# Shaping a minibinder against a rhodanese-like domain

The surface covered by this 71-residue minibinder consisted of a short target helix, the loops at either end of it, and a neighbouring stretch from later in the chain. The target was a rhodanese-like domain-containing protein from Dehalococcoidia.

Target sequence: MDNYDIPKITSKELKEALDAGKEFVIIDNRPPAQYREEHIPGAINIHLNTTGDPFERQLTFMSLPADKPVVVYCDCSDESGSLQMASEIRNYRYEIKDVSALILGISQWKGLGYPVAQSES

Starting binder: DRFHLSEEFSQWAIRNMSLEQMKAFLWEQVLISRAHELRTGDDAEFRRYALILLDLYRRHRAYMAEEARRQ

Computed backbone of the complex, before any changes:
């Protein structure tokens, strides 16, 4: 376990906060094809493979807004990919204090019947 | 804008810098622009520049890959 616990939130908690007008940076950690097919409305796609270029990853995360909470999701059953990316975001962009992982990713979101969006590009 | 890269410099850097030189340059630019952001609070300027630096890095990697194919 790393030195920091990354909190987890549920799809219900996220949906309720969004409905109340709270803004988030929502990051879809899945491959681009999956993101384009369907994603949580407003999510941006950042997919980094396990052998990805660490320097490119660092620059990518440094471009994120620091004034909104960040939620990372994937489709893994134990949130391991989301937790790893969330930890890296906090490490590279330490100004972002509120970084969390979405429990059961997009699978729980869809399972609760919440809407998804599609990307043409 | 205080932080920018001319296209002329970008093309020179892409063609002339090694990967290690490019990383060193880009990291220095991040540190300088981050120091400025911490003094001024201008997070948007820092993020805009970070995207420019990221683009230069990607272009450099693409150039290096193309040159390797030609060799």
């Amino acid at each position: 376990m790393d030195n920091y616990d990354i909190p987890k939130i549920t799809s219900k908690e996220l949906k309720e906060a969004l409905d109340a007008g709270k803004e988030f940076v929502i990051i879809d950690n899945r491959p681009p094809a999956q993101y384009r097919e369907e994603h949580i409305p407003g999510a941006i796609n950042i997919h980094l493979n396990t052998t990805g270029d660490p320097f490119e990853r660092q620059l990518t995360f440094m471009s994120l807004p620091a004034d909104k909470p960040v939620v990372v999701y994937c489709d893994c059953s134990d949130e391991s990919g989301s937790l790893q990316m969330a930890s890296e975001i906090r490490n590279y962009r330490y100004e972002i204090k509120d970084v969390s992982a979405l429990i059961l990713g997009i699978s729980q979101w869809k399972g609760l019947g919440y809407p998804v969006a599609q990307s043409e590009s | 804008d205080r932080f920018h890269l001319s296209e002329e410099f970008s093309q020179w850097a892409i063609r002339n810098m090694s990967l290690e030189q490019m990383k060193a340059f880009l990291w220095e630019q991040v540190l300088i622009s981050r120091a400025h952001e911490l003094r001024t609070g201008d997070d948007a300027e820092f993020r805009r520049y970070a995207l420019i630096l990221l683009d230069l890095y990607r272009r450099h990697r693409a150039y290096m890959a193309e040159e390797a194919r030609r060799q």

The target helix presented Phe55, Leu59 and Met62 as hydrophobic contacts, while Asp53, Glu56, Arg93 and Glu95 supplied charges. The binder met this surface with its second and third helices. Each candidate carried one mutation and was compared with the working design, the best binder up to that point. All structures and binding effects described here were model predictions, not experimental findings.

## 1. Arg58→Tyr

Arg58→Tyr left the binder a much weaker one in the prediction. Arg58, on helix 3, had lain against the target's Glu56 and formed a salt bridge with it. The candidate could not be docked with confidence, so its new contacts were unknown. A rigid, neutral ring probably suited this acidic spot less than a flexible, positive side chain.

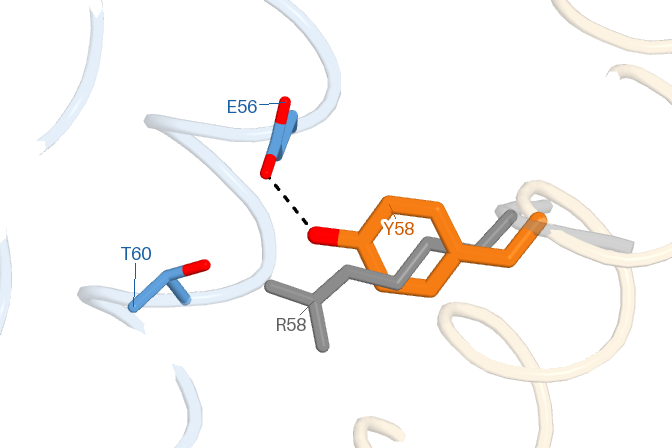
Arg58→Tyr near Glu56 and Thr60, with the old side chain gray, the new one orange and target residues blue. Each close-up shows one of several predicted models, with close polar atoms joined by dashes; the text follows the consensus of the predictions, so the two can differ.

## 2. Leu54→Met

Leu54→Met made predicted binding far weaker. Leu54, on helix 3, had rested against the target's Leu59, and with methionine no reliable binding geometry emerged. Both side chains are hydrophobic, which suggested that leucine's compact, branched shape also mattered.

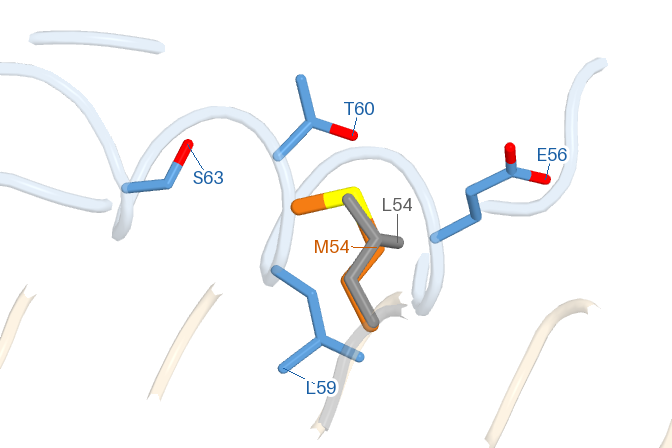
Leu54→Met overlaid on the working design's pose, with target Glu56, Leu59, Thr60 and Ser63.

## 3. Tyr57→Arg

With Tyr57→Arg, the binder was expected to hold the target far less strongly. Tyr57, on helix 3, had hydrogen-bonded to the target's Asp53 and nestled against Asp53, Phe55, Glu56 and Leu59. The candidate's placement was uncertain, but arginine probably could not replace the ring's broad contact, however well its charge matched the nearby acids.

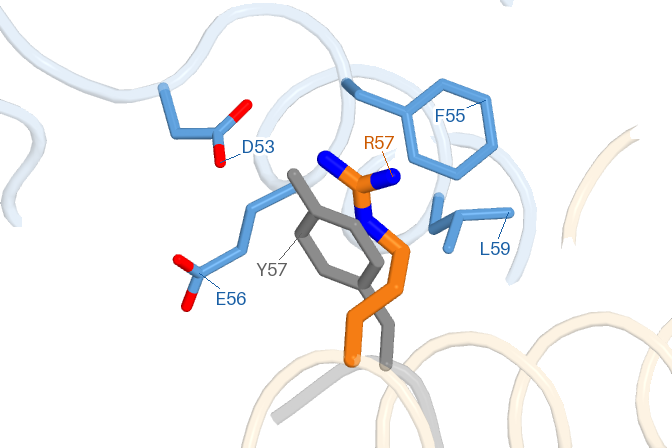
Tyr57→Arg overlaid on the working design's pose, with target Asp53, Phe55, Glu56 and Leu59.

## 4. Leu51→Phe

Leu51→Phe left a binder predicted to be weaker. Both side chains touched the target's Ser63 from helix 3, so the contacts did not explain the decline. The larger ring found no additional partner.

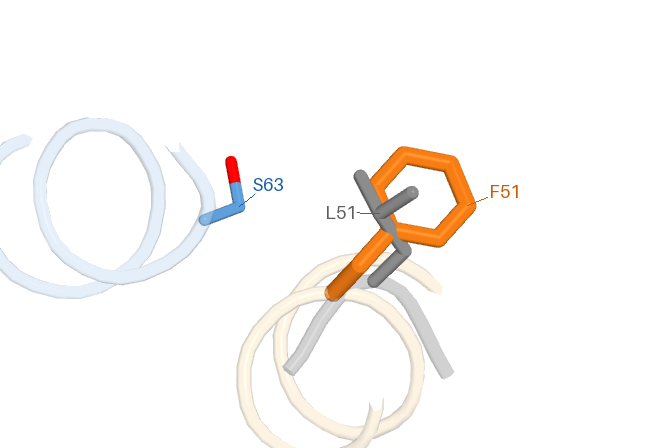
Leu51→Phe beside target Ser63.

## 5. Glu37→Tyr

Glu37→Tyr made computed binding stronger. Glu37, on helix 2, had placed a negative charge near the target's Glu95, whereas tyrosine lay against that residue. Exchanging repulsion for contact was the likely benefit, even though the binder's Asp43 now sat near another target acid, Asp67. This candidate became the working design.

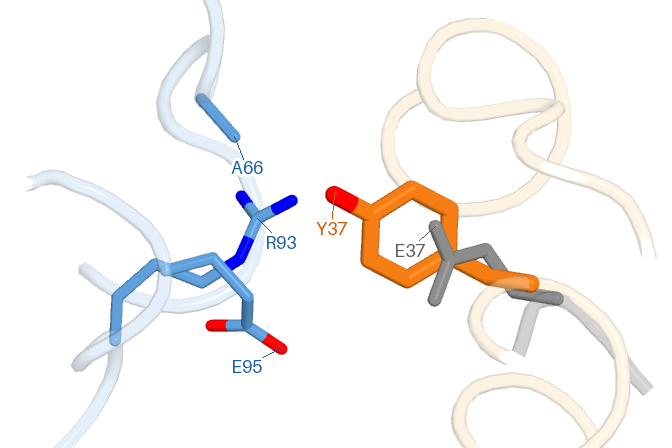
Glu37→Tyr with target Ala66, Arg93 and Glu95.

## 6. Tyr57→Arg

When Tyr57→Arg was made in the design carrying Tyr37, the binder was predicted to bind far less strongly. Arginine formed a salt bridge with the target's Asp53 but gave up tyrosine's contacts with Phe55, Glu56 and Leu59. The binder's Arg61 also lost its own bridge to Asp53. New backbone hydrogen bonds elsewhere apparently could not make up for the missing ring.

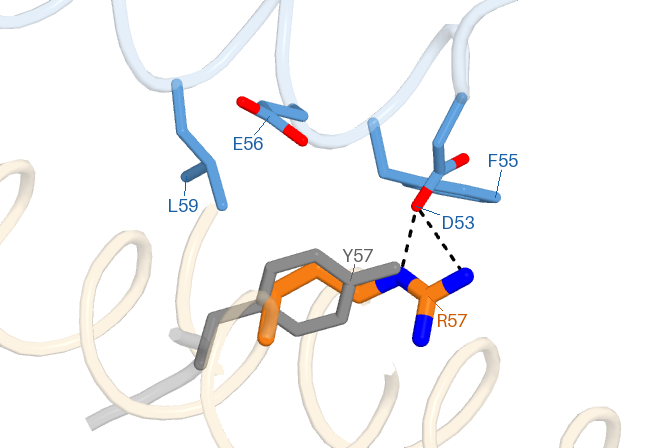
Tyr57→Arg with target Asp53, Phe55, Glu56 and Leu59.

## 7. Asp43→Leu

Asp43→Leu left the binder much weaker in the model. Asp43, on helix 3, had hydrogen-bonded to the backbone of the target's Ala66 and paired with Arg93. Leucine could do neither and leaned on Pro65 instead. The binder shifted, and its Phe46 came away from the target's Met62. The lost polar interactions had probably helped position the helix, outweighing any repulsion from Asp67.

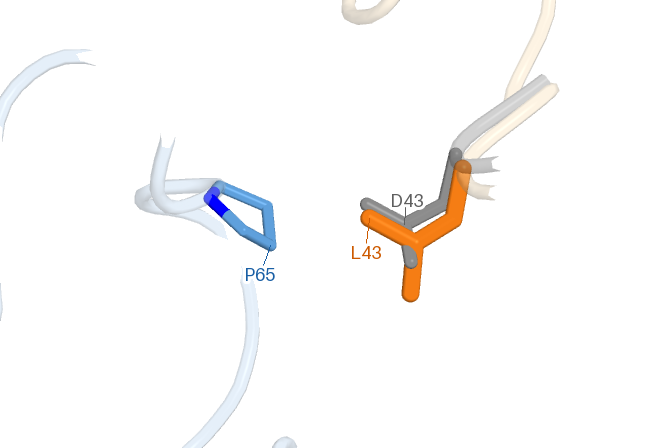
Asp43→Leu near target Pro65, with the earlier binder overlaid on the candidate's pose.

## 8. Leu26→Pro

Leu26→Pro made binding far weaker in the prediction, and no dependable complex was obtained. Leu26 had pressed against the target's Phe55. Proline lacks the backbone NH used in helical hydrogen bonds, so it may have distorted helix 2 as well as removing that hydrophobic contact.

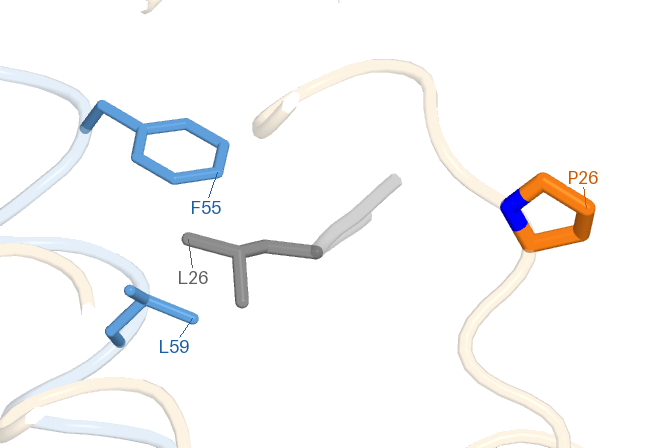
Leu26→Pro overlaid on the working design's pose, with target Phe55 and Leu59.

## 9. Arg34→Met

Carrying Arg34→Met, the binder was expected to bind much less strongly. From helix 2, Arg34 had lain along the target's Tyr94, hydrogen-bonded to it and formed a salt bridge with Glu95. Methionine only grazed Met62, and the binder's Asp43 lost its bond to the target's Ala66. A long side chain seemed insufficient without arginine's charged, hydrogen-bonding tip.

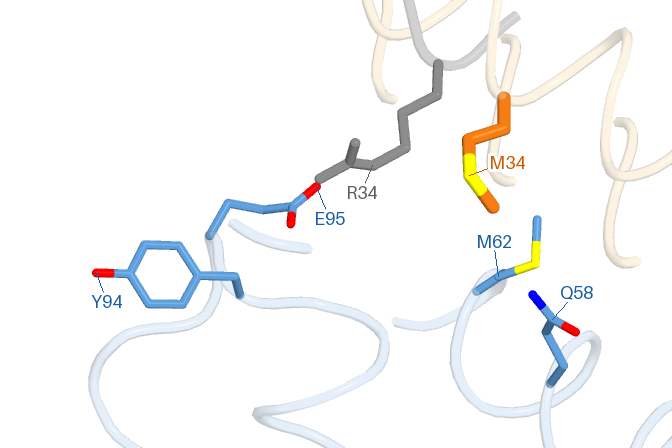
Arg34→Met with target Gln58, Met62, Tyr94 and Glu95.

## 10. Arg47→Thr

Arg47→Thr left the binder about equally good by prediction. Arg47, on helix 3, had stretched across the target's Ser63, Leu64 and Pro65, while threonine reached only Ser63. The extra reach apparently contributed little, and the working design kept its arginine.

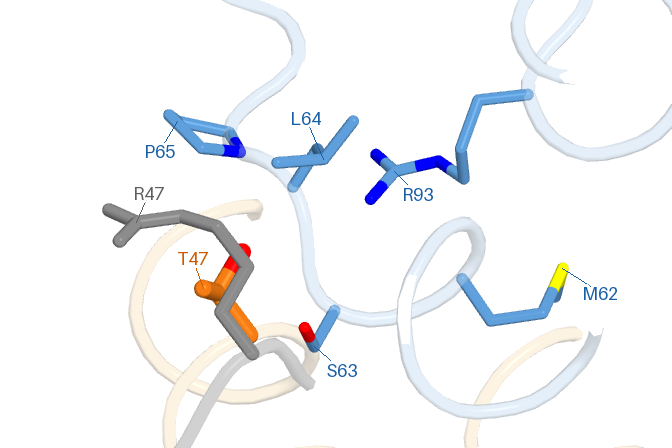
Arg47→Thr with target Met62, Ser63, Leu64, Pro65 and Arg93.

## 11. Asp43→Glu

Asp43→Glu made predicted binding stronger. Glutamate kept aspartate's hydrogen bond to the target's Ala66 backbone and its salt bridge with Arg93. One carbon longer, it also settled against Ala66 and no longer sat close to Asp67. Unlike leucine, it seemed to relieve the repulsion while preserving the polar anchor.

Elsewhere, the binder's Lys23 paired with the target's Asp53, Trp27 reached Tyr92, and Arg34 bonded to the Tyr92 backbone, although some contacts with Arg93 through Glu95 loosened. Glu43 joined Tyr37 in the working design.

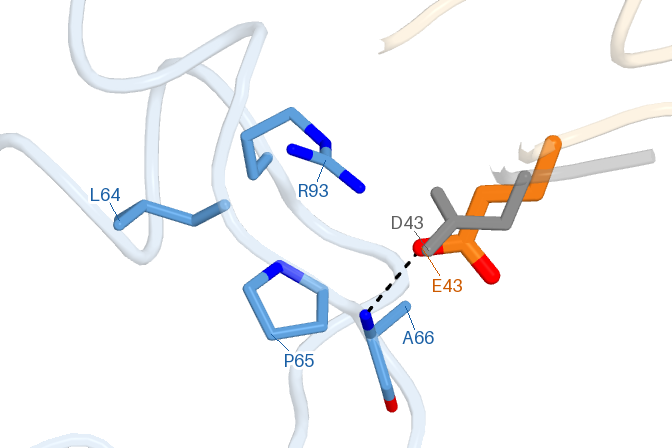
Asp43→Glu with target Leu64, Pro65, Ala66 and Arg93.

## 12. Leu54→Gln

With Leu54→Gln, the binder was predicted to bind less strongly. Glutamine retained leucine's contacts with the target's Leu59 and Thr60 and added hydrogen bonds to Ser63 and the Leu59 backbone. Burying a polar group means stripping away its water, and the new bonds may not have repaid that cost and the loss of leucine's shape.

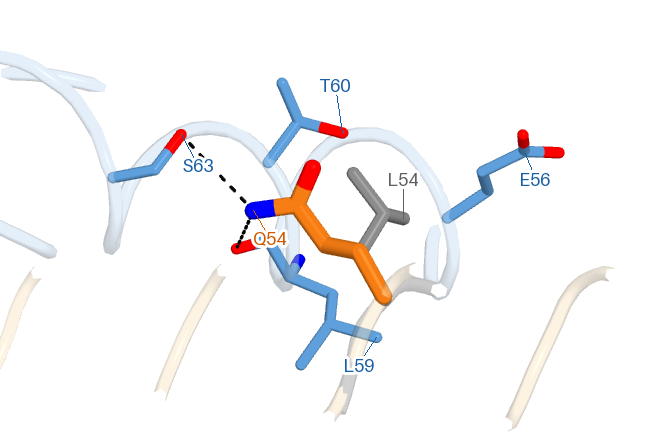
Leu54→Gln with target Glu56, Leu59, Thr60 and Ser63.

## 13. Leu38→Phe

Leu38→Phe left the binder stronger in the model. Leu38, on helix 2, had only brushed the target's Tyr94, whereas phenylalanine lay against both Tyr94 and Glu95. The ring probably filled space that leucine could not reach. The binder's Arg34 no longer sat near the target's like-charged Arg93, and Glu43 lost its salt bridge to that residue, suggesting the bridge was dispensable. Phe38 was carried forward with Tyr37 and Glu43.

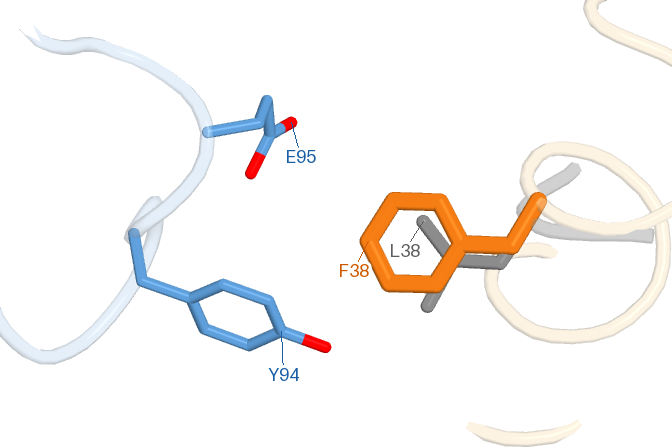
Leu38→Phe with target Tyr94 and Glu95.

## 14. Leu54→Lys

Leu54→Lys made computed binding weaker. Like leucine, lysine touched the target's Leu59 and Thr60, and it added a hydrogen bond to Thr60. Methionine, glutamine and lysine had all fallen short here, which pointed to a preference for a branched hydrocarbon.

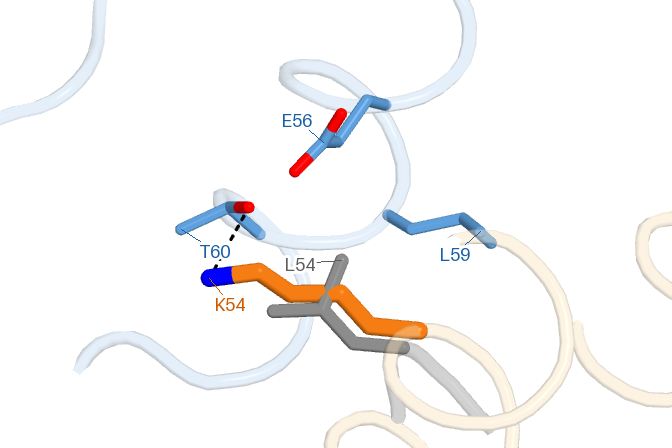
Leu54→Lys with target Glu56, Leu59 and Thr60.

## 15. Arg34→Asn

After Arg34→Asn, the binder was expected to hold the target far less strongly. The short asparagine lost arginine's hydrogen bond to the target's Tyr92 backbone and scarcely met Met62. Along helix 2, Lys23 lost the target's Asp53 and Phe55, and Trp27 lost Met62. Despite some gains on helix 3, this suggested that Arg34 helped seat its whole helix.

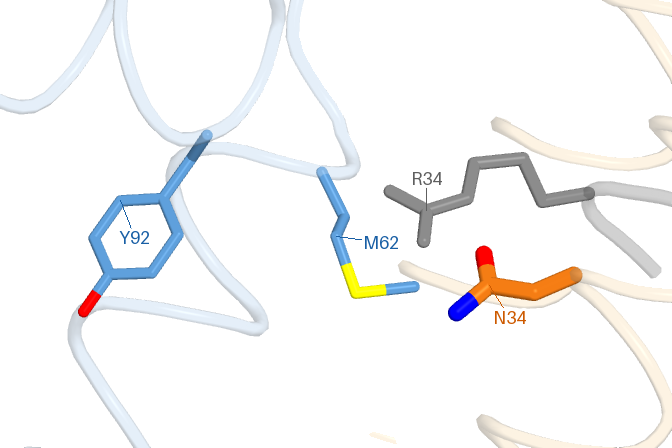
Arg34→Asn with target Met62 and Tyr92.

## 16. Arg58→Lys

Arg58→Lys left predicted binding strength about the same. Lysine made only glancing contact with the target's Glu56, so arginine's close salt bridge appeared unnecessary. Set beside the tyrosine result, this suggested that a flexible, positive side chain was enough. The working design retained Arg58.

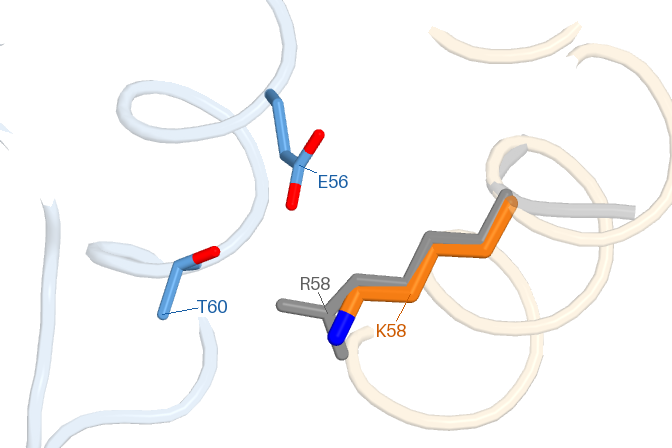
Arg58→Lys with target Glu56 and Thr60.

## 17. Arg34→Gln

Arg34→Gln made modelled binding far weaker. Although longer than asparagine, glutamine also missed the target's Tyr92 backbone and only skimmed Met62. The binder's Trp27 lost Met62 and Leu54 lost Thr60, while Tyr57 and Arg61 regained Asp53. Arginine's combination of reach, charge and hydrogen-bond donors was probably what the replacements lacked.

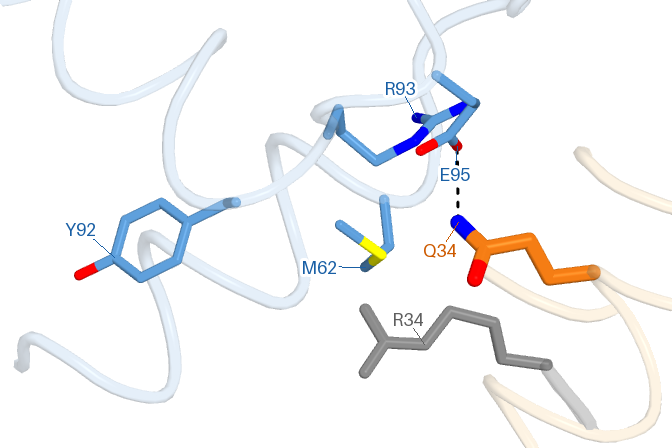
Arg34→Gln with target Met62, Tyr92, Arg93 and Glu95.

## The resulting design and what the target favored

The best design overall was candidate 13, carrying Glu37→Tyr + Leu38→Phe + Asp43→Glu. It was predicted to bind far more strongly than the starting binder, with a confidently modelled interface.

Final binder: DRFHLSEEFSQWAIRNMSLEQMKAFLWEQVLISRAHYFRTGDEAEFRRYALILLDLYRRHRAYMAEEARRQ

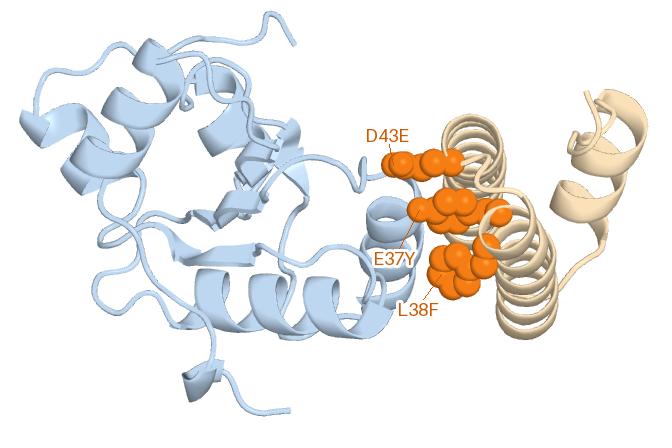
The final complex, with the target pale blue, the binder pale orange and the side chains that differ from the start as orange spheres.

The predictions favored a well-fitted hydrophobic centre. The binder's Leu26, Trp27 and Tyr57 covered the target's Phe55, while Trp27, Val30, Phe46 and Ala50 surrounded Met62. Over the target's Leu59, the preferred side chains were a branched leucine at binder position 54 and tyrosine's ring at 57.

Toward the target's Tyr92 through Glu95, the predictions favored arginine at binder position 34 and aromatic rings at 37 and 38, with Tyr37 finally hydrogen-bonding to Glu95. Position 43 did best with a glutamate reaching the target's Ala66 backbone. Position 58 accepted either arginine or lysine near Glu56, and position 47 tolerated a shorter side chain.

The predictions argued against an acid facing the target's Glu95, proline within helix 2, rings at binder positions 51 and 58, and neutral replacements for Arg34 or the acid at 43. They also disfavored trading the fitted side chains at 54 and 57 for polar ones, even when a new hydrogen bond or salt bridge formed.